Engineer: The target is a bacterial MoaD/ThiS family protein: MSVIKVSCKYFTTVLGATKKDGEIVEFQPGKTVQEFLDFMSAKYGDGFSRNIYAEGTMRGEKFRTPNIYLNKRRIQWVQDFPKGVQTIVGDGDEFWFGLIVGGGSF

The starting minibinder is: DGNLPFTLEFSAVRDGEGRAKFRFVVTDKETGEVVEMLIPVPSVDMPISEDRQYEIAQDIYDRYLKR

Analyst: All structures and binding effects here are computed predictions, not measurements.

Engineer: Binder Tyr64 touches target Phe63 and hydrogen-bonds to Thr65. What does Tyr64→Leu do?

Analyst: Predicted affinity is about the same, so the start remains the working design. Leucine loses the hydrogen bond but still meets Phe63, suggesting that the nonpolar contact is enough.

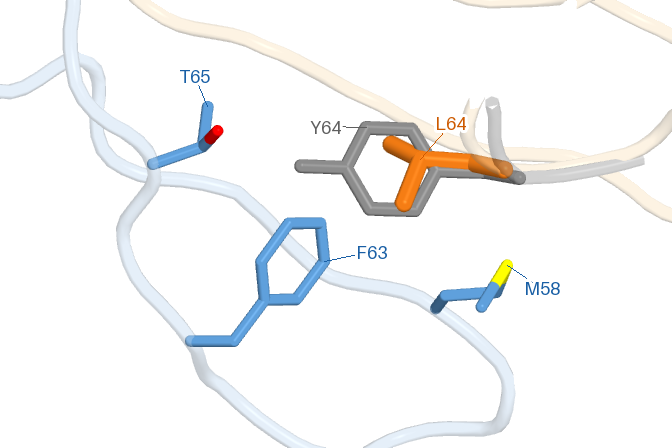
Tyr64→Leu, with the old side chain gray, the new one orange, and target Met58, Phe63 and Thr65 blue. These views use one predicted model apiece and draw its polar contacts as dashes; the text follows the consensus of the predictions, so the two can differ.

Engineer: And Pro40→Lys, where the binder's third strand rests against target Asn51?

Analyst: That is predicted to diminish binding, so proline stays. Lysine hydrogen-bonds to Asn51, but binder Arg19 and Glu33 lose their packing against target Arg50 and Arg59, which may outweigh the gain.

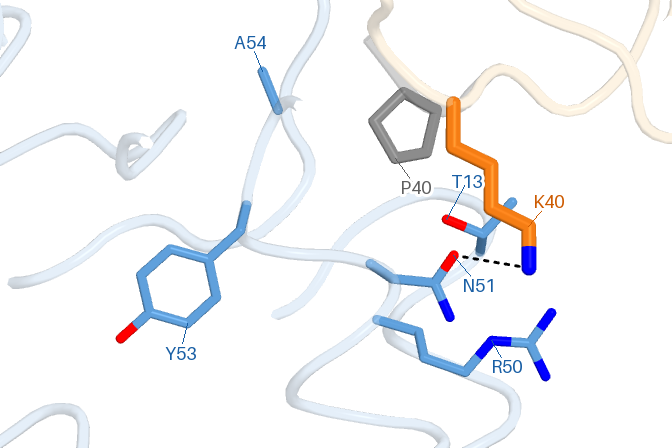
Pro40→Lys beside target Arg50 and Asn51.

Engineer: Val41, in a binder loop, only grazes target Thr13 and Leu99. What about Val41→Ile?

Analyst: Predicted affinity increases, and this becomes the working design. Ile41 reaches target Ile100, as do binder Phe22 and Met46. The extra carbon seems to complete a hydrophobic cluster.

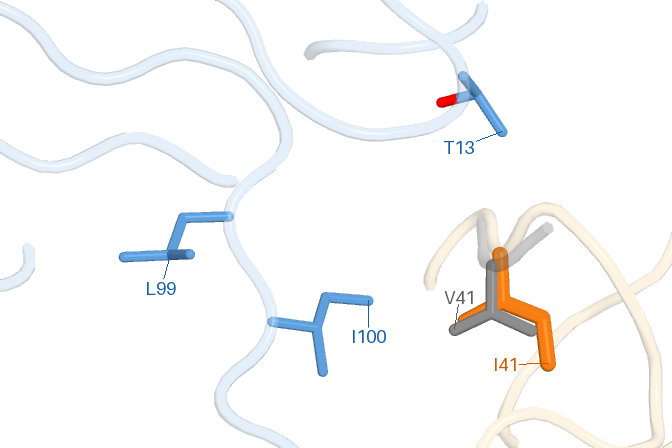
Val41→Ile near target Thr13, Leu99 and Ile100.

Engineer: With Ile41 in place, how does Pro40→Lys fare at target Asn51?

Analyst: The candidate is predicted to bind far worse and is dropped. Lysine touches Asn51 without a hydrogen bond, and binder Ile41 and Met46 leave target Ile100. Proline's rigidity may position the neighboring loop.

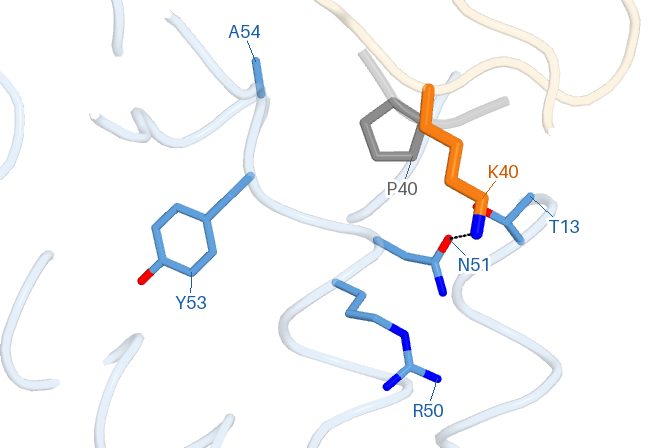
Pro40→Lys with target Thr13, Arg50 and Asn51.

Engineer: Arg63, on the binder helix, hydrogen-bonds to the backbone of target Ile75, Gln76 and Phe81, and lies against Gln76 and Val78. What follows from Arg63→Glu?

Analyst: Predicted affinity decreases, so arginine stays. Glutamate bonds to target Thr65 instead, the binder shifts, and the cluster around target Ile100 is lost. A carboxylate cannot donate hydrogen bonds to backbone carbonyls, which probably costs an anchor.

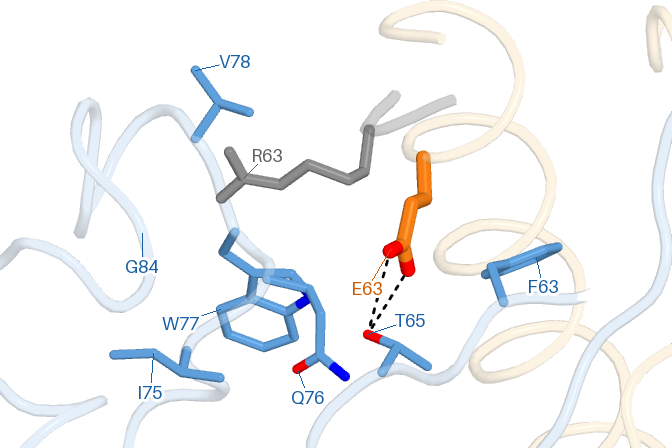
Arg63→Glu among target Thr65, Ile75, Gln76 and Val78.

Engineer: Binder Leu38 pairs backbone to backbone with target Glu55. What about Leu38→Lys?

Analyst: Predicted binding is essentially unchanged, and leucine stays. The backbone hydrogen bond persists, as it needs no particular side chain, and lysine forms no salt bridge with Glu55.

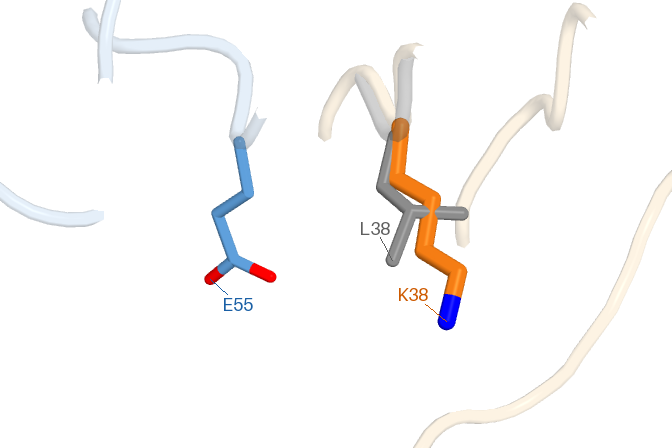
Leu38→Lys opposite target Glu55.

Engineer: Binder Arg52 hydrogen-bonds to target Tyr69, touches Val101 and sits near the like-charged Arg74, while binder Arg63 holds the target backbone. How does Arg52→Tyr + Arg63→Glu do?

Analyst: The pair is predicted to bind worse and is set aside. Tyr52 keeps the Tyr69 bond and meets target Leu99, but Glu63 has no stable partner. Arg63→Glu was unfavorable alone, so tyrosine's own effect is unclear.

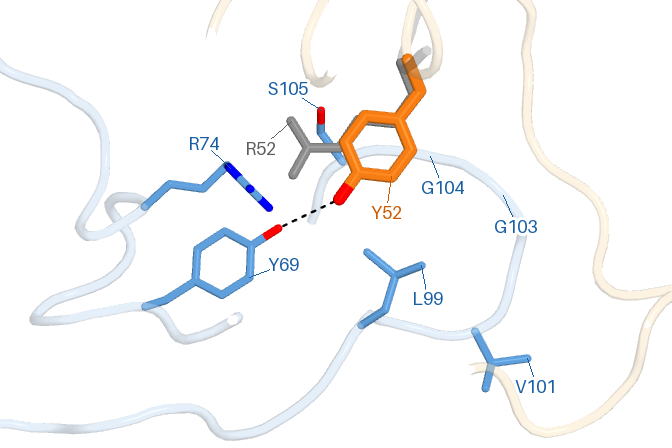
Arg52→Tyr near target Tyr69, Arg74, Leu99 and Val101.

Engineer: Lys21, on the binder's second strand, forms a salt bridge with target Glu55. And Lys21→Phe?

Analyst: It is predicted to diminish binding, so lysine remains. Phenylalanine finds no lasting contact, and binder Phe22 and Ile41 leave target Ile100. Losing the charge pair is a plausible cause.

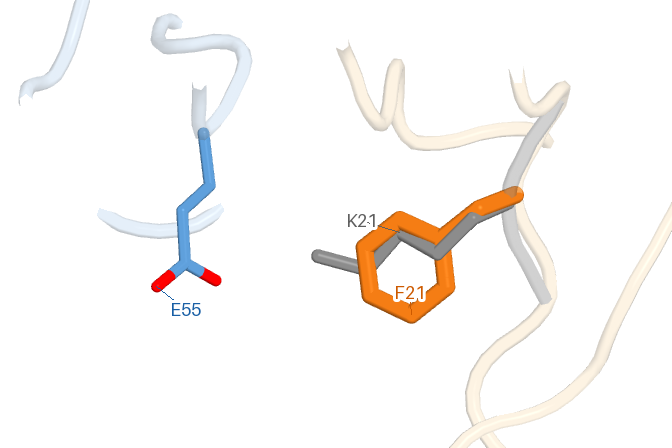
Lys21→Phe beside target Glu55.

Engineer: What about Arg52→Lys, at the contact with target Tyr69 and Val101?

Analyst: Predicted affinity holds level, and arginine stays. Lysine trades those contacts for target Gly102, so the Tyr69 hydrogen bond appears dispensable.

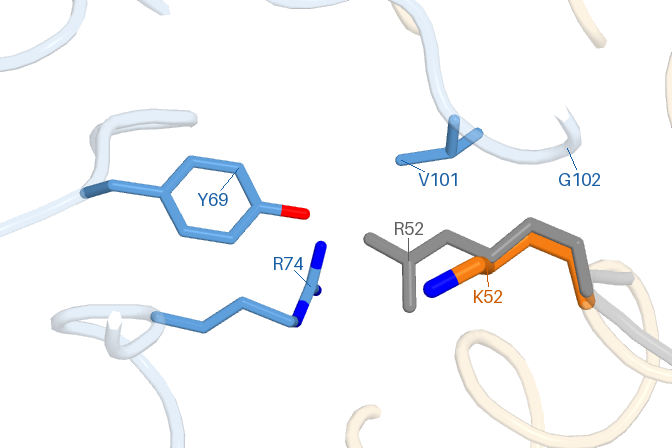
Arg52→Lys with target Tyr69, Val101 and Gly102.

Engineer: Binder Glu36 pairs with the backbone of target Thr57, and binder Tyr64 meets target Phe63 and Thr65. What does Glu36→Met + Tyr64→Ala do?

Analyst: Predicted affinity decreases sharply, and neither is kept. Met36 preserves the backbone bond, while Ala64 loses both partners and only brushes target Met58. I suspect the missing bulk at 64, though neither substitution is tested alone.

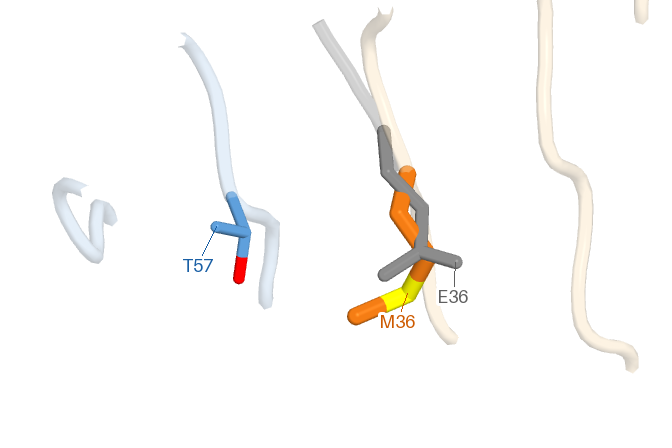
Glu36→Met opposite target Thr57.

Engineer: Binder Pro42 rests on target Thr12 and Thr13, and Ile56 on the binder helix skims target Arg74. What about Pro42→Tyr + Ile56→Gln?

Analyst: The candidate is predicted to bind about equally, so the working design stands. Tyr42 hardly reaches Thr13, Gln56 meets target Val101, and some packing on target Ile100 goes. Gains and losses may cancel.

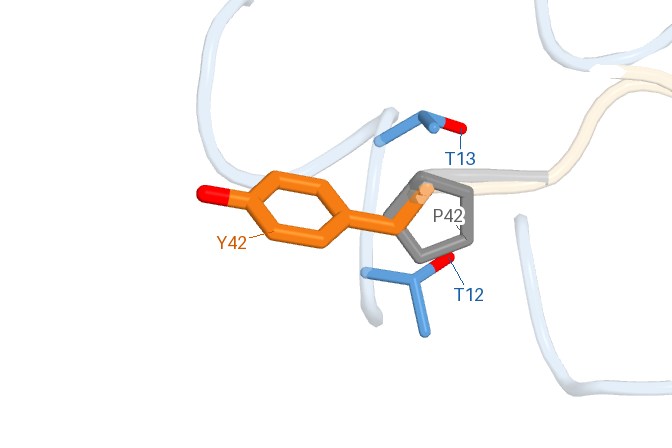
Pro42→Tyr beside target Thr12 and Thr13.

Engineer: Val35, on the binder's third strand, lies against target Met58. And Val35→Asp?

Analyst: That is predicted to diminish binding greatly, so valine stays. Aspartate still touches Met58, but placing a charge against a nonpolar side chain probably carries a heavy desolvation cost.

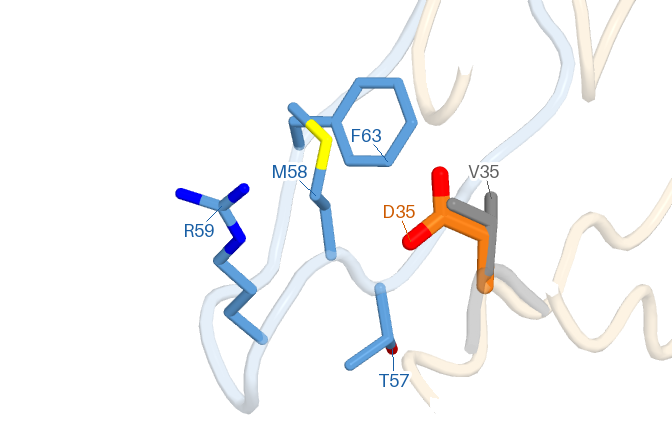
Val35→Asp near target Met58 and Phe63.

Engineer: How does Pro42→Ser fare, at the loop contact with target Thr12 and Thr13?

Analyst: Predicted binding scarcely moves, and proline remains. Serine only grazes Thr13, and binder Ile41 loses target Ile100. Position 42 seems tolerant, and that Ile41 contact alone may not be decisive.

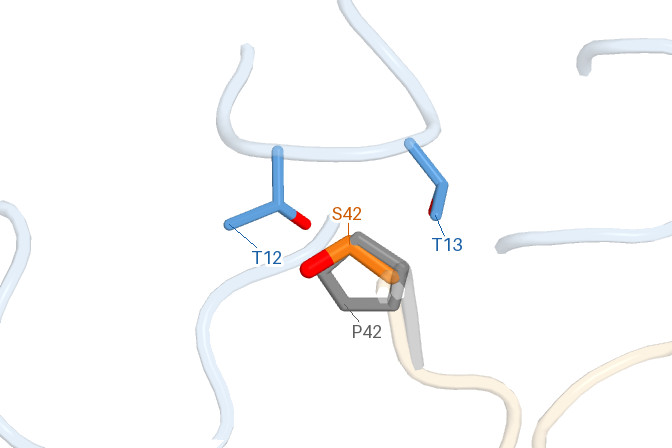
Pro42→Ser beside target Thr12 and Thr13.

Engineer: Asp59, on the binder helix, forms a salt bridge with target Arg74 and touches Trp77. What about Asp59→Glu?

Analyst: It is predicted to boost binding and joins the working design. Glutamate keeps both interactions and adds packing against target Arg74 and Gln76, although binder Arg63 loses its bond to target Ile75. The longer side chain probably seats the same charge more snugly.

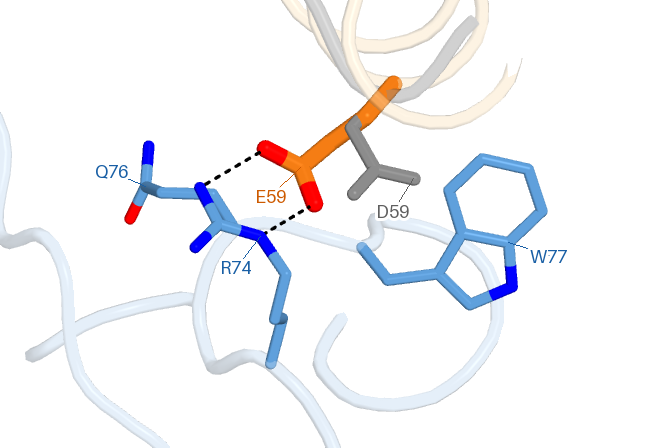
Asp59→Glu with target Arg74, Gln76 and Trp77.

Engineer: Gly16, in a binder loop, has no stable target contact, while binder Met37 touches target Ala54, Gly56, Phe63 and Thr65. What does Gly16→Asp + Met37→Ile do?

Analyst: This candidate is predicted to bind better, and both substitutions carry forward. Asp16 still has no partner, and Ile37 keeps only Phe63 and Thr65. Binder Phe22, Pro42 and Ile56 gain contacts with target Val101, Ile100 and Arg74, respectively. Branched isoleucine may steady the strand, but the two effects cannot be separated.

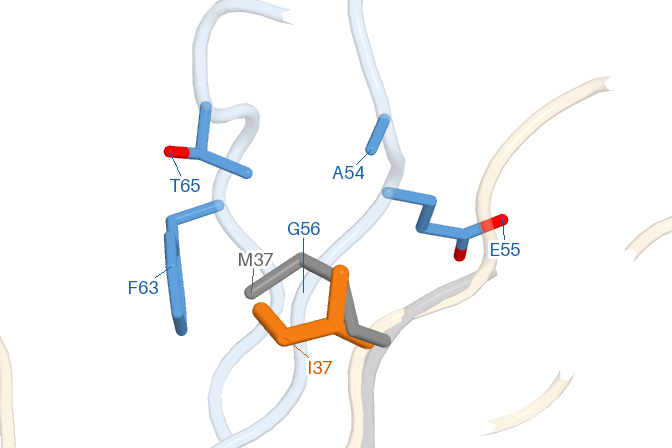
Met37→Ile among target Ala54, Gly56, Phe63 and Thr65.

Engineer: Binder Glu33 touches target Met58 and forms a salt bridge with Arg59, and binder Leu38 pairs with and leans on target Glu55. What about Glu33→Arg + Leu38→Tyr?

Analyst: Predicted affinity decreases, so both are dropped. Tyr38 keeps only the backbone bond, and Arg33 puts a positive charge beside Arg59. Repulsion is a likely cause, though tyrosine may contribute.

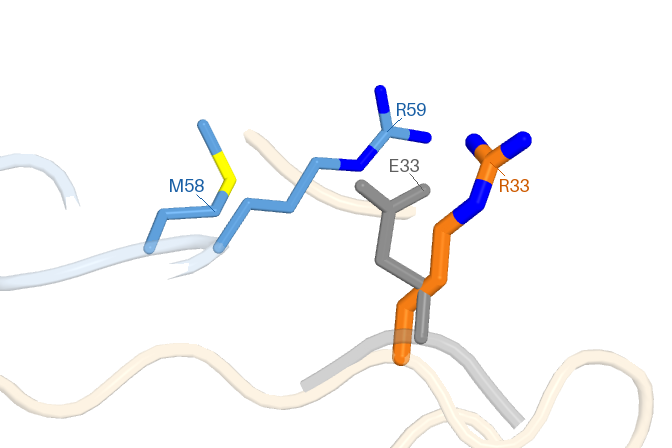
Glu33→Arg near target Met58 and Arg59.

Engineer: Binder Glu59 contacts target Arg74, Gln76 and Trp77. What happens with Glu59→Asp?

Analyst: The reversal is predicted to bind worse, so glutamate stays. Aspartate retains the salt bridge and Trp77 but loses the packing against Arg74 and Gln76, again suggesting that reach matters.

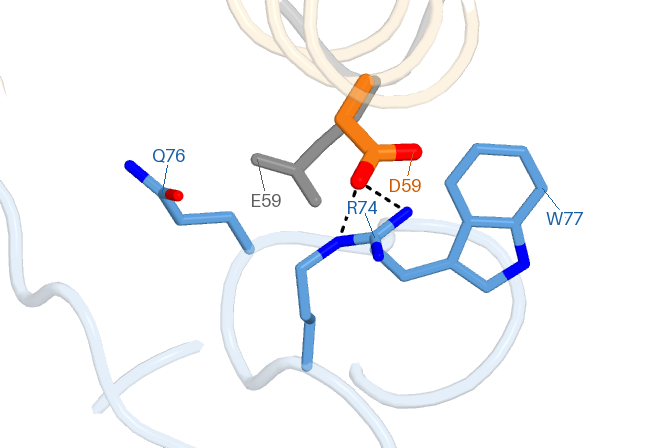
Glu59→Asp with target Arg74, Gln76 and Trp77.

Engineer: And Ile37→Leu, where the binder meets target Phe63 and Thr65?

Analyst: It is predicted to diminish binding, so isoleucine remains. Leucine adds target Ala54, but binder Pro42 loses target Ile100, and binder Ile56 loses target Arg74 and Val101. Side-chain shape here may govern how the rest of the binder sits.

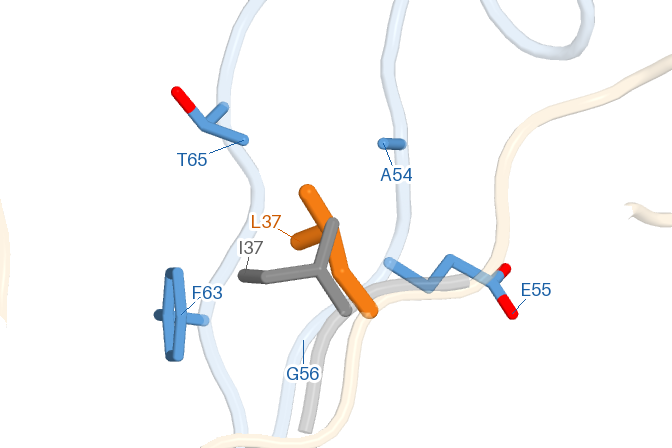
Ile37→Leu among target Ala54, Phe63 and Thr65.

Engineer: Which design comes out best overall?

Analyst: The one with Gly16→Asp + Met37→Ile + Val41→Ile + Asp59→Glu, which is predicted to bind far better than the start, with a confidently modeled interface: DGNLPFTLEFSAVRDDEGRAKFRFVVTDKETGEVVEILIPIPSVDMPISEDRQYEIAQEIYDRYLKR

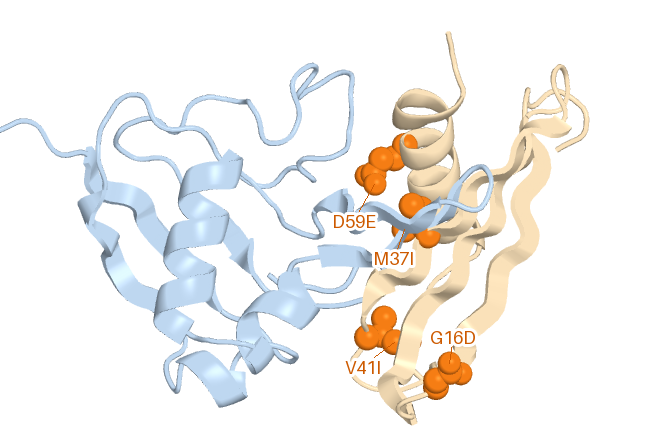
The final complex, with the target pale blue, the binder pale orange and the substituted side chains as orange spheres.

Engineer: What does this target want from a binder?

Analyst: The predictions favor a strand whose positions 36 and 38 pair with the backbone of target Thr57 and Glu55. Around target Met58 and Phe63, they favor nonpolar binder residues: valine at 35, isoleucine over leucine at 37, and probably something bulky at 64. Binder Pro40 followed by Ile41 suits the approach to target Ile100.

On the helix, they favor glutamate at 59 against target Arg74, Gln76 and Trp77, and arginine at 63 for the target backbone. Binder Lys21 and probably Glu33 are worth keeping as charge partners for target Glu55 and Arg59. Positions 38, 42 and 52 tolerate some change. The predictions disfavor aspartate at 35, lysine at 40, glutamate at 63 and substitutions that break those charge pairs.